# Editing a minibinder against a PadR family protein

The target is a bacterial transcription regulator PadR N-terminal domain-containing protein.

Target sequence: MEDLMFLGLLQGGPKHGYEIKKEINNVVSQFTGINIKSVYYPLKKLEEKGMVSKRAGRAGRRPEKYVYRVTKKGKEEFTKLLNKNFLILQRPYLNIDLSLYFLQYVDPKIVKRRLENRLNGLRKIKVWAENREKTLQREKALYHMIAITEHTLEVMKFEIRFTEKLIKQFV

Starting binder sequence: SEKIIEDKTDVAMVASDMSRGFFLSFAKQLMPQYTEDQLSGLADSLLDIAQGVAKGDEDLSDKAGVRKAVRKAVDDYKAAVN

Folding the sequences together gives this model.
């Protein structure tokens, strides 16, 4: 997952480590949940594999501000990882299921209140996803970029319906 | 306004698995007059609150505590930006 992300971010041209970190934490994290404190170790590992190369940003100015570029080997690895990533089906392990498994140990009034809190949060996230979709459409983003937000919206719709069902069962 | 606090509170109650990028985008939608660079610190605070809720931090054990933390984070951010 991390190799695919780093190699992908460099497909559009060379970037400073700072720019890579900012794009991960401000953009990619919105749909992957990845937060990263440092790009140094992951990029060093990729450099050791011959997947990226680095240069000082401006000669003699700030040697610690390296500019990273994907190599030919890195582009080939990116394509391999990207193609494989379409076929990876991750089994969901949802925290709420553990709560349901032990539900007999919780006061029913507390259960209902917690499910209502969950529902309120899910509805606000759904509104966020709807607004994000509208913004991307207004900006004429390519469909594959909009599809990420549509996927989030469908997950939120499902979670809302499931939580509403649970509340009805425990009223 | 109070709606901004309440919306952030409702999300922070449940969004510990969400990311900094989500909280940044969420904050931008609610406070569109600010840039993403300006909202960066607030997004970090909201993520910390949501993660504290998941860890069971005592101050964040109920909605009132979470709302208090969210209000403080928003107020501190506004003071720092102005």
């Amino acid at each position: 997952m991390e190799d695919l992300m780093f190699l992908g971010l460099l497909q559009g041209g060379p970037k400073h480590g700072y720019e890579i970190k900012k794009e991960i934490n401000n953009v990619v994290s919105q749909f992957t949940g990845i937060n990263i404190k440092s790009v140094y170790y992951p990029l060093k590992k990729l450099e050791e594999k011959g997947m990226v190369s680095k240069r000082a940003g401006r000669a003699g100015r700030r040697p610690e501000k390296y500019v990273y570029r994907v190599t030919k080997k890195g582009k080939e690895e990116f394509t391999k990882l990207l193609n494989k990533n379409f076929l990876i089906l991750q089994r969901p392990y949802l925290n709420i299921d553990l709560s349901l498994y032990f539900l007999q140990y919780v006061d029913p009034k507390i259960v209902k209140r917690r499910l209502e809190n969950r529902l309120n949060g899910l509805r606000k996230i759904k509104v966020w996803a709807e607004n994000r979709e509208k913004t991307l459409q207004r900006e004429k983003a390519l469909y594959h970029m909009i599809a990420i937000t549509e996927h989030t919206l469908e997950v939120m719709k499902f979670e809302i319906r499931f939580t509403e069902k649970l509340i009805k069962q425990f009223v | 306004s109070e709606k901004i606090i309440e919306d952030k509170t409702d999300v922070a109650m449940v969004a510990s698995d969400m990311s900094r990028g989500f909280f940044l985008s969420f904050a931008k939608q609610l406070m569109p007059q600010y840039t993403e660079d300006q909202l960066s610190g607030l997004a970090d605070s909201l993520l910390d609150i949501a993660q504290g809720v998941a860890k069971g931090d005592e101050d964040l054990s109920d909605k009132a505590g979470v709302r208090k933390a969210v209000r403080k984070a928003v107020d501190d951010y506004k003071a720092a930006v102005n």

All structures and binding changes here are computer predictions, not measurements.

## Ser19Gly and Gly65Ala

The binder receives glycine in place of Ser19 and alanine in place of Gly65. Ser19, in a loop, hydrogen-bonds to target Ser29 and rests against Gly33; Gly65 makes no lasting contact.

The predicted gain is large, and this variant becomes the baseline. Gly19 forms backbone hydrogen bonds with target Ser29 and Thr32, while binder Ser25 now meets target Gln30. Glycine may let the loop approach closer, and alanine may steady helix 4.

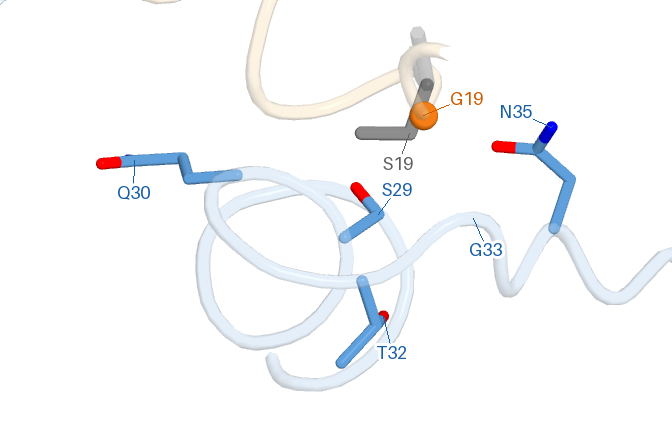
Ser19Gly near target Ser29 and Thr32, with the old side chain gray, the new orange and target residues blue. Only one of the repeated predictions is pictured each time, with dashes for its possible hydrogen bonds; some don't hold up in repeat predictions, and the text doesn't count them.

## Gly19Gln, Arg20Ser and Gln29Asn

Next come glutamine in place of Gly19, serine in place of Arg20 and asparagine in place of Gln29. Besides Gly19's backbone bonds, the baseline has Arg20 hydrogen-bonding to target Asn26 and Asn35, and Gln29 to target Trp128's backbone.

Predicted binding is much weaker, with no reliable pose. Glutamine may crowd the loop, and the shorter side chains may miss their partners.

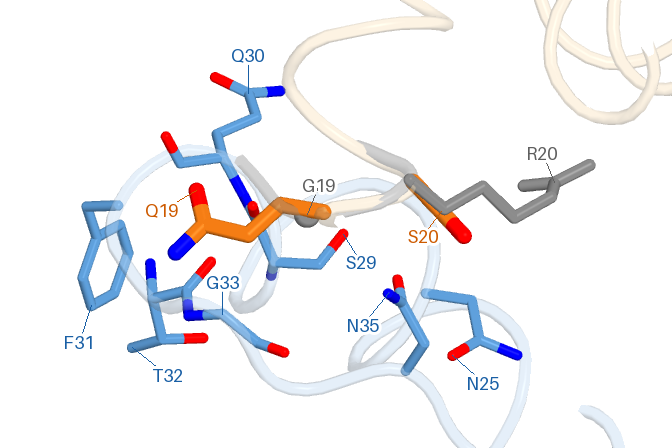
Gly19Gln and Arg20Ser overlaid on the baseline pose, near target Ser29, Thr32 and Asn35.

## Asp10Met, Phe22Tyr and Ser61Ala

This variant has methionine in place of Asp10, tyrosine in place of Phe22 and alanine in place of Ser61. Asp10 salt-bridges target Lys124, Phe22 lies against target Ile125 and Trp128, and Ser61 grazes target Arg114.

A large predicted loss follows, and the pose is uncertain. Removing a charge pair and pushing a hydroxyl into a nonpolar contact could both contribute.

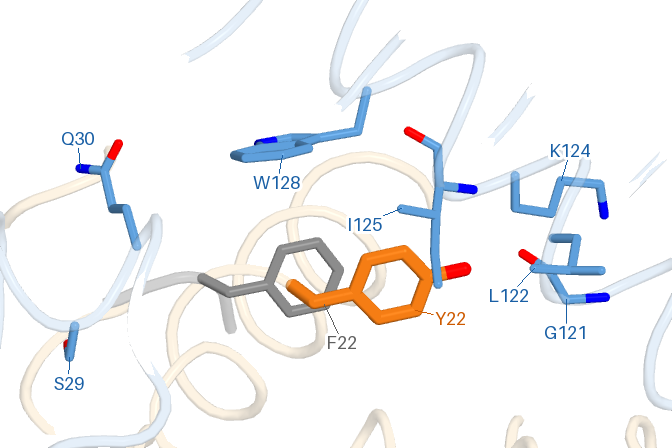
Phe22Tyr overlaid on the baseline pose, near target Ile125 and Trp128.

## Ser25Asp, Gln29Arg and Ser61Val

The edits are aspartate in place of Ser25, arginine in place of Gln29 and valine in place of Ser61. Ser25 and Gln29 both touch and hydrogen-bond to target Trp128; Ser61 is peripheral.

Predicted binding is weaker. Asp25 gains a salt bridge to target Arg132, but Arg29 leaves Trp128 and sits beside that same positive charge. Repulsion and lost packing may outweigh the new bridge.

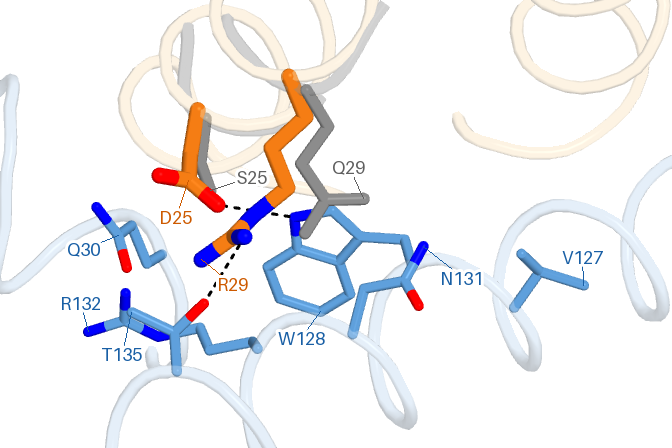
Gln29Arg and Ser25Asp near target Trp128, Arg132 and Thr135.

## Val11Phe, Asp17Phe and Met18Glu

Here the binder carries phenylalanine in place of both Val11 and Asp17, and glutamate in place of Met18. Val11 contacts target Ile125, while the two loop residues only brush the target.

The predicted loss is large, and no dependable pose emerges. A ring may be too bulky at 11, or a charge unwelcome at 18.

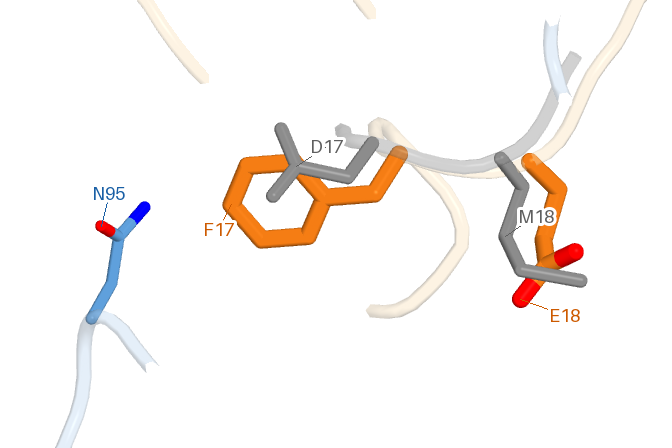
Met18Glu and Asp17Phe, with target Asn95.

## Ser16Gly, Met18Trp and Ser61Asp

This variant puts glycine in place of Ser16, tryptophan in place of Met18 and aspartate in place of Ser61. Ser16 has no steady partner, Met18 skims target Thr32 and Asn35, and Ser61 skims target Arg114.

Predicted binding is stronger, giving a new baseline. Trp18 settles against target Ile125 and Met156, although Val14 loses target Arg118 and Gly19 its bond to target Thr32. Covering that hydrophobic patch is a plausible explanation, but the edits are not tested separately.

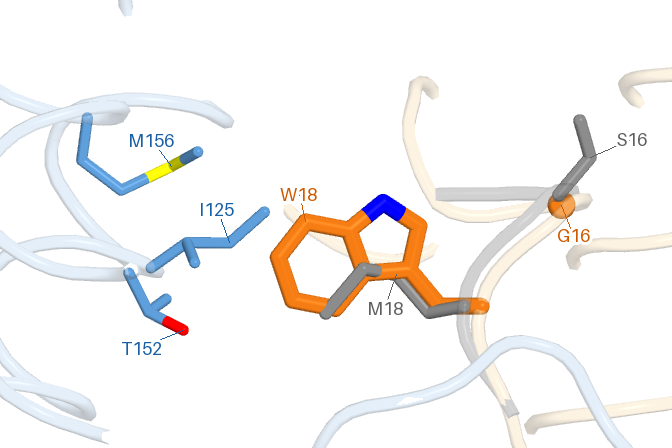
Met18Trp and Ser16Gly near target Ile125, Thr152 and Met156.

## Asp17Gly, Gln38Glu and Tyr77Phe

The binder takes glycine in place of Asp17, glutamate in place of Gln38 and phenylalanine in place of Tyr77. Only Asp17 reaches the target, lightly, at Gly33.

The result is a predicted gain, and all three edits join the baseline. Their contacts are unchanged and do not explain it.

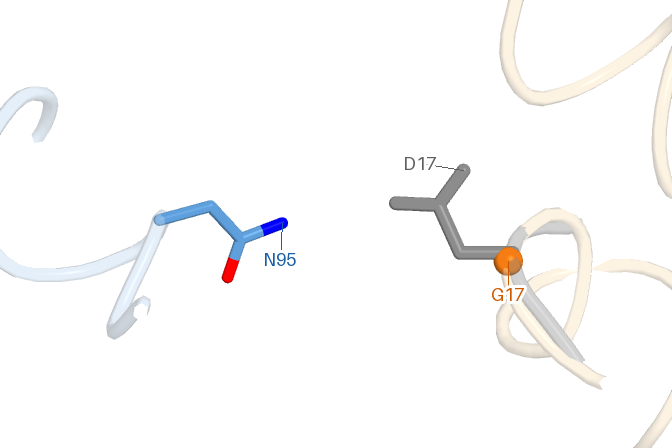
Asp17Gly, with target Asn95.

## Gly21Asn, Phe26Gln and Leu47Phe

Now there is asparagine in place of Gly21, glutamine in place of Phe26 and phenylalanine in place of Leu47. Gly21's backbone hydrogen-bonds to target Asn25 and Ser29, Phe26 leans on target Trp128, and Leu47 grazes target Asn35.

Predicted binding is far weaker, and the binder cannot be placed reliably. Position 21 may lie too close to the target helix to accept a side chain.

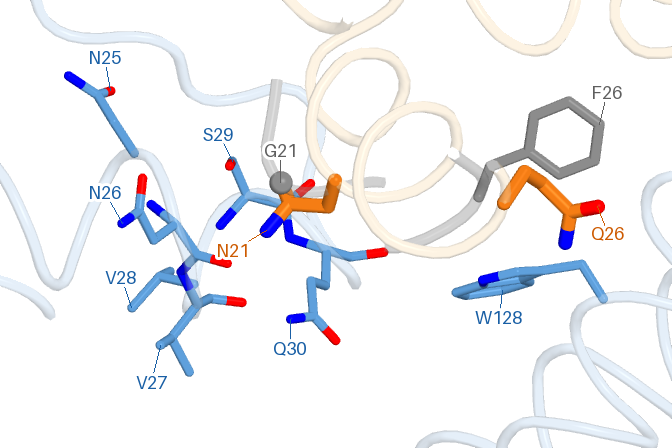
Gly21Asn and Phe26Gln overlaid on the baseline pose, near target Asn25, Ser29 and Trp128.

## Phe26Gln, Gln29Glu and Asp61Glu

This variant has glutamine in place of Phe26 and glutamate in place of both Gln29 and Asp61. Phe26 and Gln29 contact target Trp128, with Gln29 also bonding to target Asn131; Asp61 is marginal.

There is a predicted loss. Gln26 still touches Trp128, but Glu29 shifts away to target Asn131 and Thr135. Glutamate lacks the amide hydrogens that probably bond to Trp128's backbone.

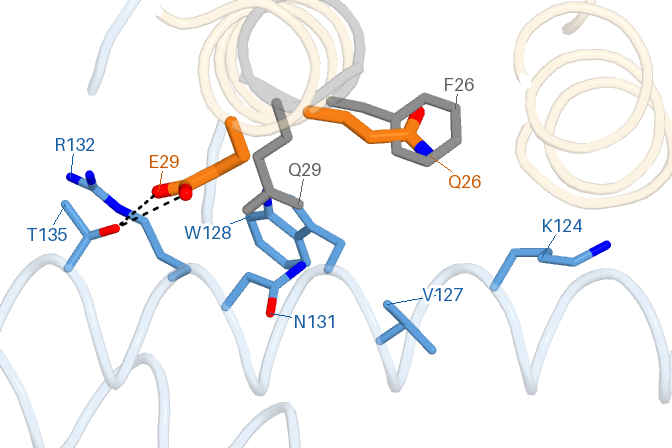
Gln29Glu and Phe26Gln near target Trp128, Asn131 and Thr135.

## Phe26Tyr and Gln29Arg

The same two neighbours of target Trp128 change: tyrosine in place of Phe26 and arginine in place of Gln29.

Predicted binding is much weaker. Both still touch Trp128, but Arg29 makes neither of glutamine's hydrogen bonds, suggesting that packing alone cannot replace them. Tyrosine may share the blame.

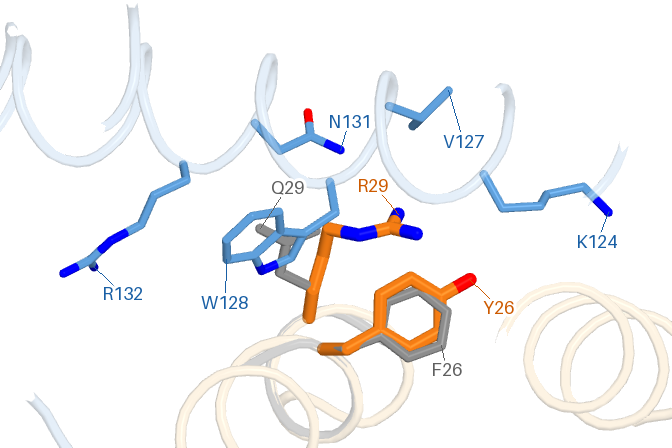
Gln29Arg and Phe26Tyr near target Trp128 and Asn131.

## Trp18Phe, Arg20Glu and Leu47Phe

The edits are phenylalanine in place of both Trp18 and Leu47, and glutamate in place of Arg20. Trp18 spans target Ile125 and Met156, Arg20 bonds to target Asn26 and Asn35, and Leu47 brushes Asn35.

The outcome is a predicted loss. Phe18 no longer reaches Met156, and Glu20 drops the Asn26 bond. Phe47's closer contact with Asn35 apparently cannot compensate.

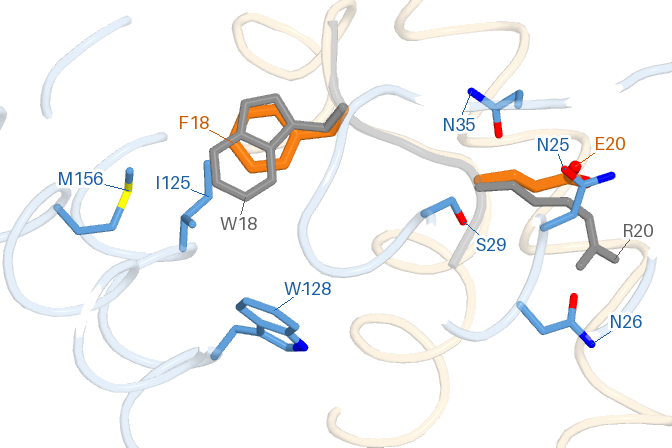
Trp18Phe and Arg20Glu near target Asn26, Ile125 and Met156.

## Met13Ala and Gln29Met

The binder gets alanine in place of Met13, which rests on target Asn117, and methionine in place of Gln29, which bonds to target Trp128 and Asn131.

A large predicted loss results. Ala13 falls out of contact, while Met29 lies against target Val127, Trp128 and Asn131 without hydrogen bonds. Either deficit could be responsible.

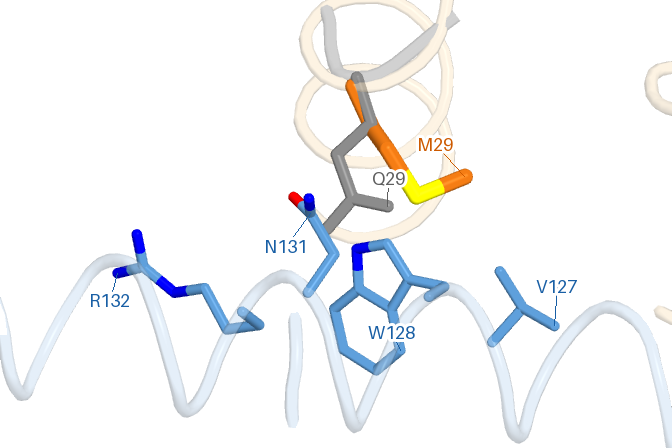
Gln29Met near target Val127, Trp128 and Asn131.

## Phe22Val and Lys63Leu

This variant has valine in place of Phe22 and leucine in place of Lys63. Phe22 bridges target Ile125 and Trp128; Lys63 skims target Asn117 and Asn120.

Predicted binding is far weaker. Val22 touches only target Gln30, and Leu63 has no steady partner. Valine is probably too small to fill the ring's space.

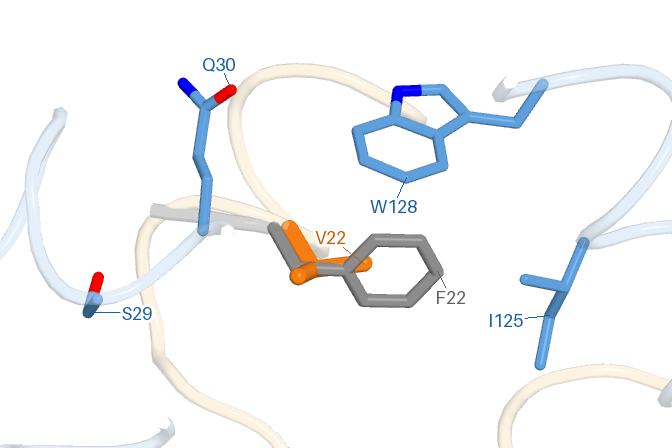
Phe22Val near target Gln30, Ile125 and Trp128.

## Asp10Gly, Phe22Tyr and Lys63Phe

Next are glycine in place of Asp10, tyrosine in place of Phe22 and phenylalanine in place of Lys63. These touch the target at Asn120 and Lys124, at Ile125 and Trp128, and faintly at Asn117 and Asn120, respectively.

The predicted loss is large, with no trustworthy pose. Glycine removes the salt bridge and may loosen helix 1, so tyrosine's share is unclear.

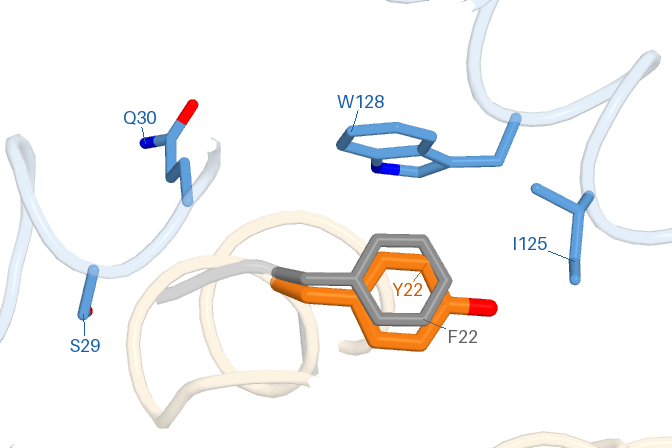
Phe22Tyr near target Ile125 and Trp128.

## Phe22Tyr, Ser25Asp and Leu47Phe

Tyrosine in place of Phe22 now accompanies aspartate in place of Ser25 and phenylalanine in place of Leu47. The first two originals contact target Trp128, with Phe22 also on Ile125; Leu47 grazes target Asn35.

Predicted binding is much weaker. Tyr22 loses Ile125, and Asp25 trades its packing against Trp128 for a salt bridge to target Arg132. All three Tyr22 variants fare badly, suggesting a poorly tolerated hydroxyl, though none isolates it.

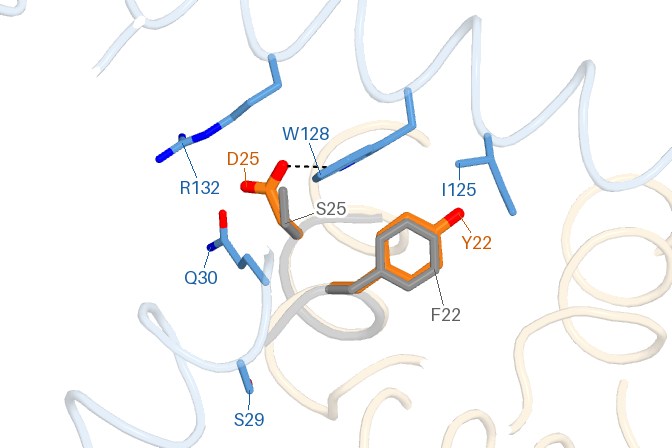
Phe22Tyr and Ser25Asp near target Ile125, Trp128 and Arg132.

## Glu6Gln, Leu24Phe and Phe26Leu

The binder carries glutamine in place of Glu6, phenylalanine in place of Leu24 and leucine in place of Phe26. Glu6 brushes target Lys124, Leu24 rests on target Asn26, and Phe26 on target Trp128.

This brings a large predicted loss. All three keep their partners, so the contacts offer no explanation, though leucine may match Trp128 less well than a ring does.

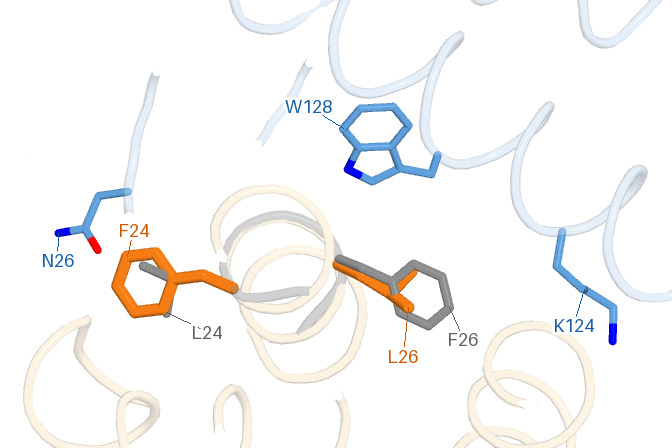
Phe26Leu and Leu24Phe near target Asn26 and Trp128.

## Val14Ile, Ala15Val and Gly19Glu

This variant has isoleucine in place of Val14, valine in place of Ala15 and glutamate in place of Gly19. Val14 sits against target Gly121, Ala15 skims target Ile125, and Gly19 has regained its backbone bond to target Thr32.

Predicted binding is far weaker, and the pose is unresolved. Each edit adds bulk where space is probably scarce.

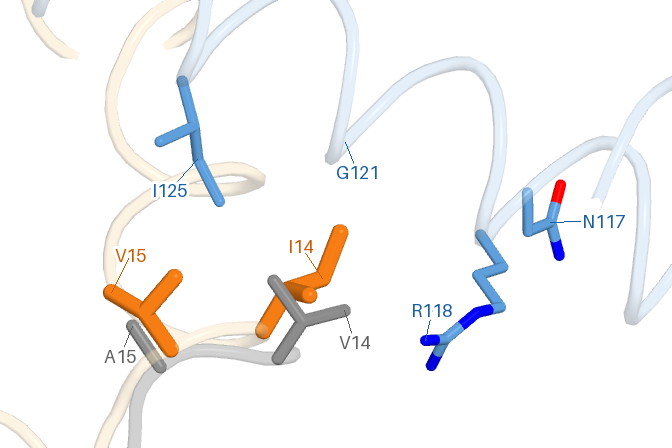
Val14Ile and Ala15Val near target Gly121 and Ile125.

## Asp7Leu and Ser25Pro

The edits are leucine in place of Asp7, which salt-bridges target Lys124, and proline in place of Ser25, which touches target Gln30 and hydrogen-bonds to Trp128.

The predicted loss is large. Leu7 and Pro25 still touch Lys124 and Trp128, respectively, but both polar interactions and the Gln30 contact disappear. Proline may also distort helix 2.

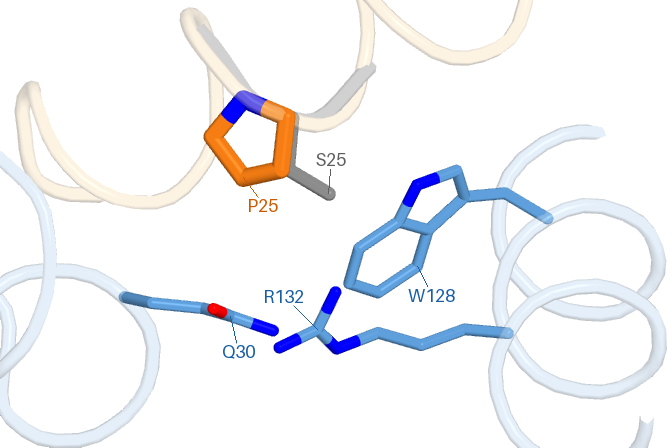
Ser25Pro near target Gln30 and Trp128.

## The final design and the target's preferences

The best design carries Gly16, Gly17, Trp18, Gly19, Glu38, Asp61, Ala65 and Phe77. Its predicted binding is much stronger than the starting binder's, and its interface is modelled with confidence.

Final binder sequence: SEKIIEDKTDVAMVAGGWGRGFFLSFAKQLMPQYTEDELSGLADSLLDIAQGVAKGDEDLDDKAAVRKAVRKAVDDFKAAVN

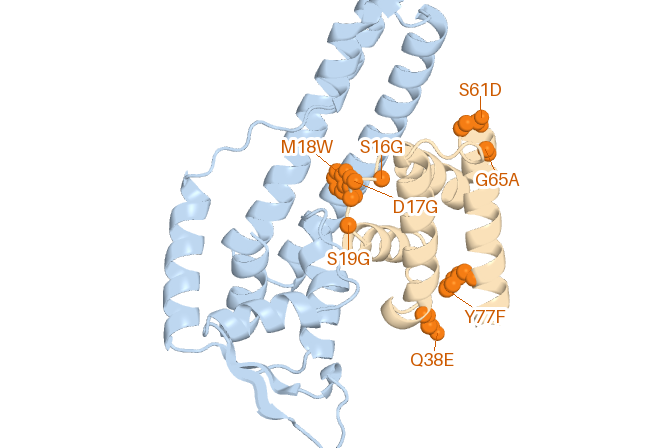
The final complex, with target pale blue, binder pale orange and side chains that differ from the start as orange spheres.

The predictions favor a hydrophobic core made of binder Trp18 against target Ile125 and Met156, Phe22 between Ile125 and Trp128, and Phe26 on Trp128. Around it, they favor binder Ser25 and Gln29 hydrogen-bonding to Trp128, Arg20 bonding to target Asn26, and Asp7 and Asp10 pairing with target Lys124. Glycines at binder positions 19 and 21 allow close backbone contacts, and compact valines suit 11 and 14.

Because edits come in groups, these preferences are inferences. The predictions argue against crowding the glycine positions, shrinking or hydroxylating the aromatic rings, replacing Gln29, or giving up packing on target Trp128 for a salt bridge to Arg132.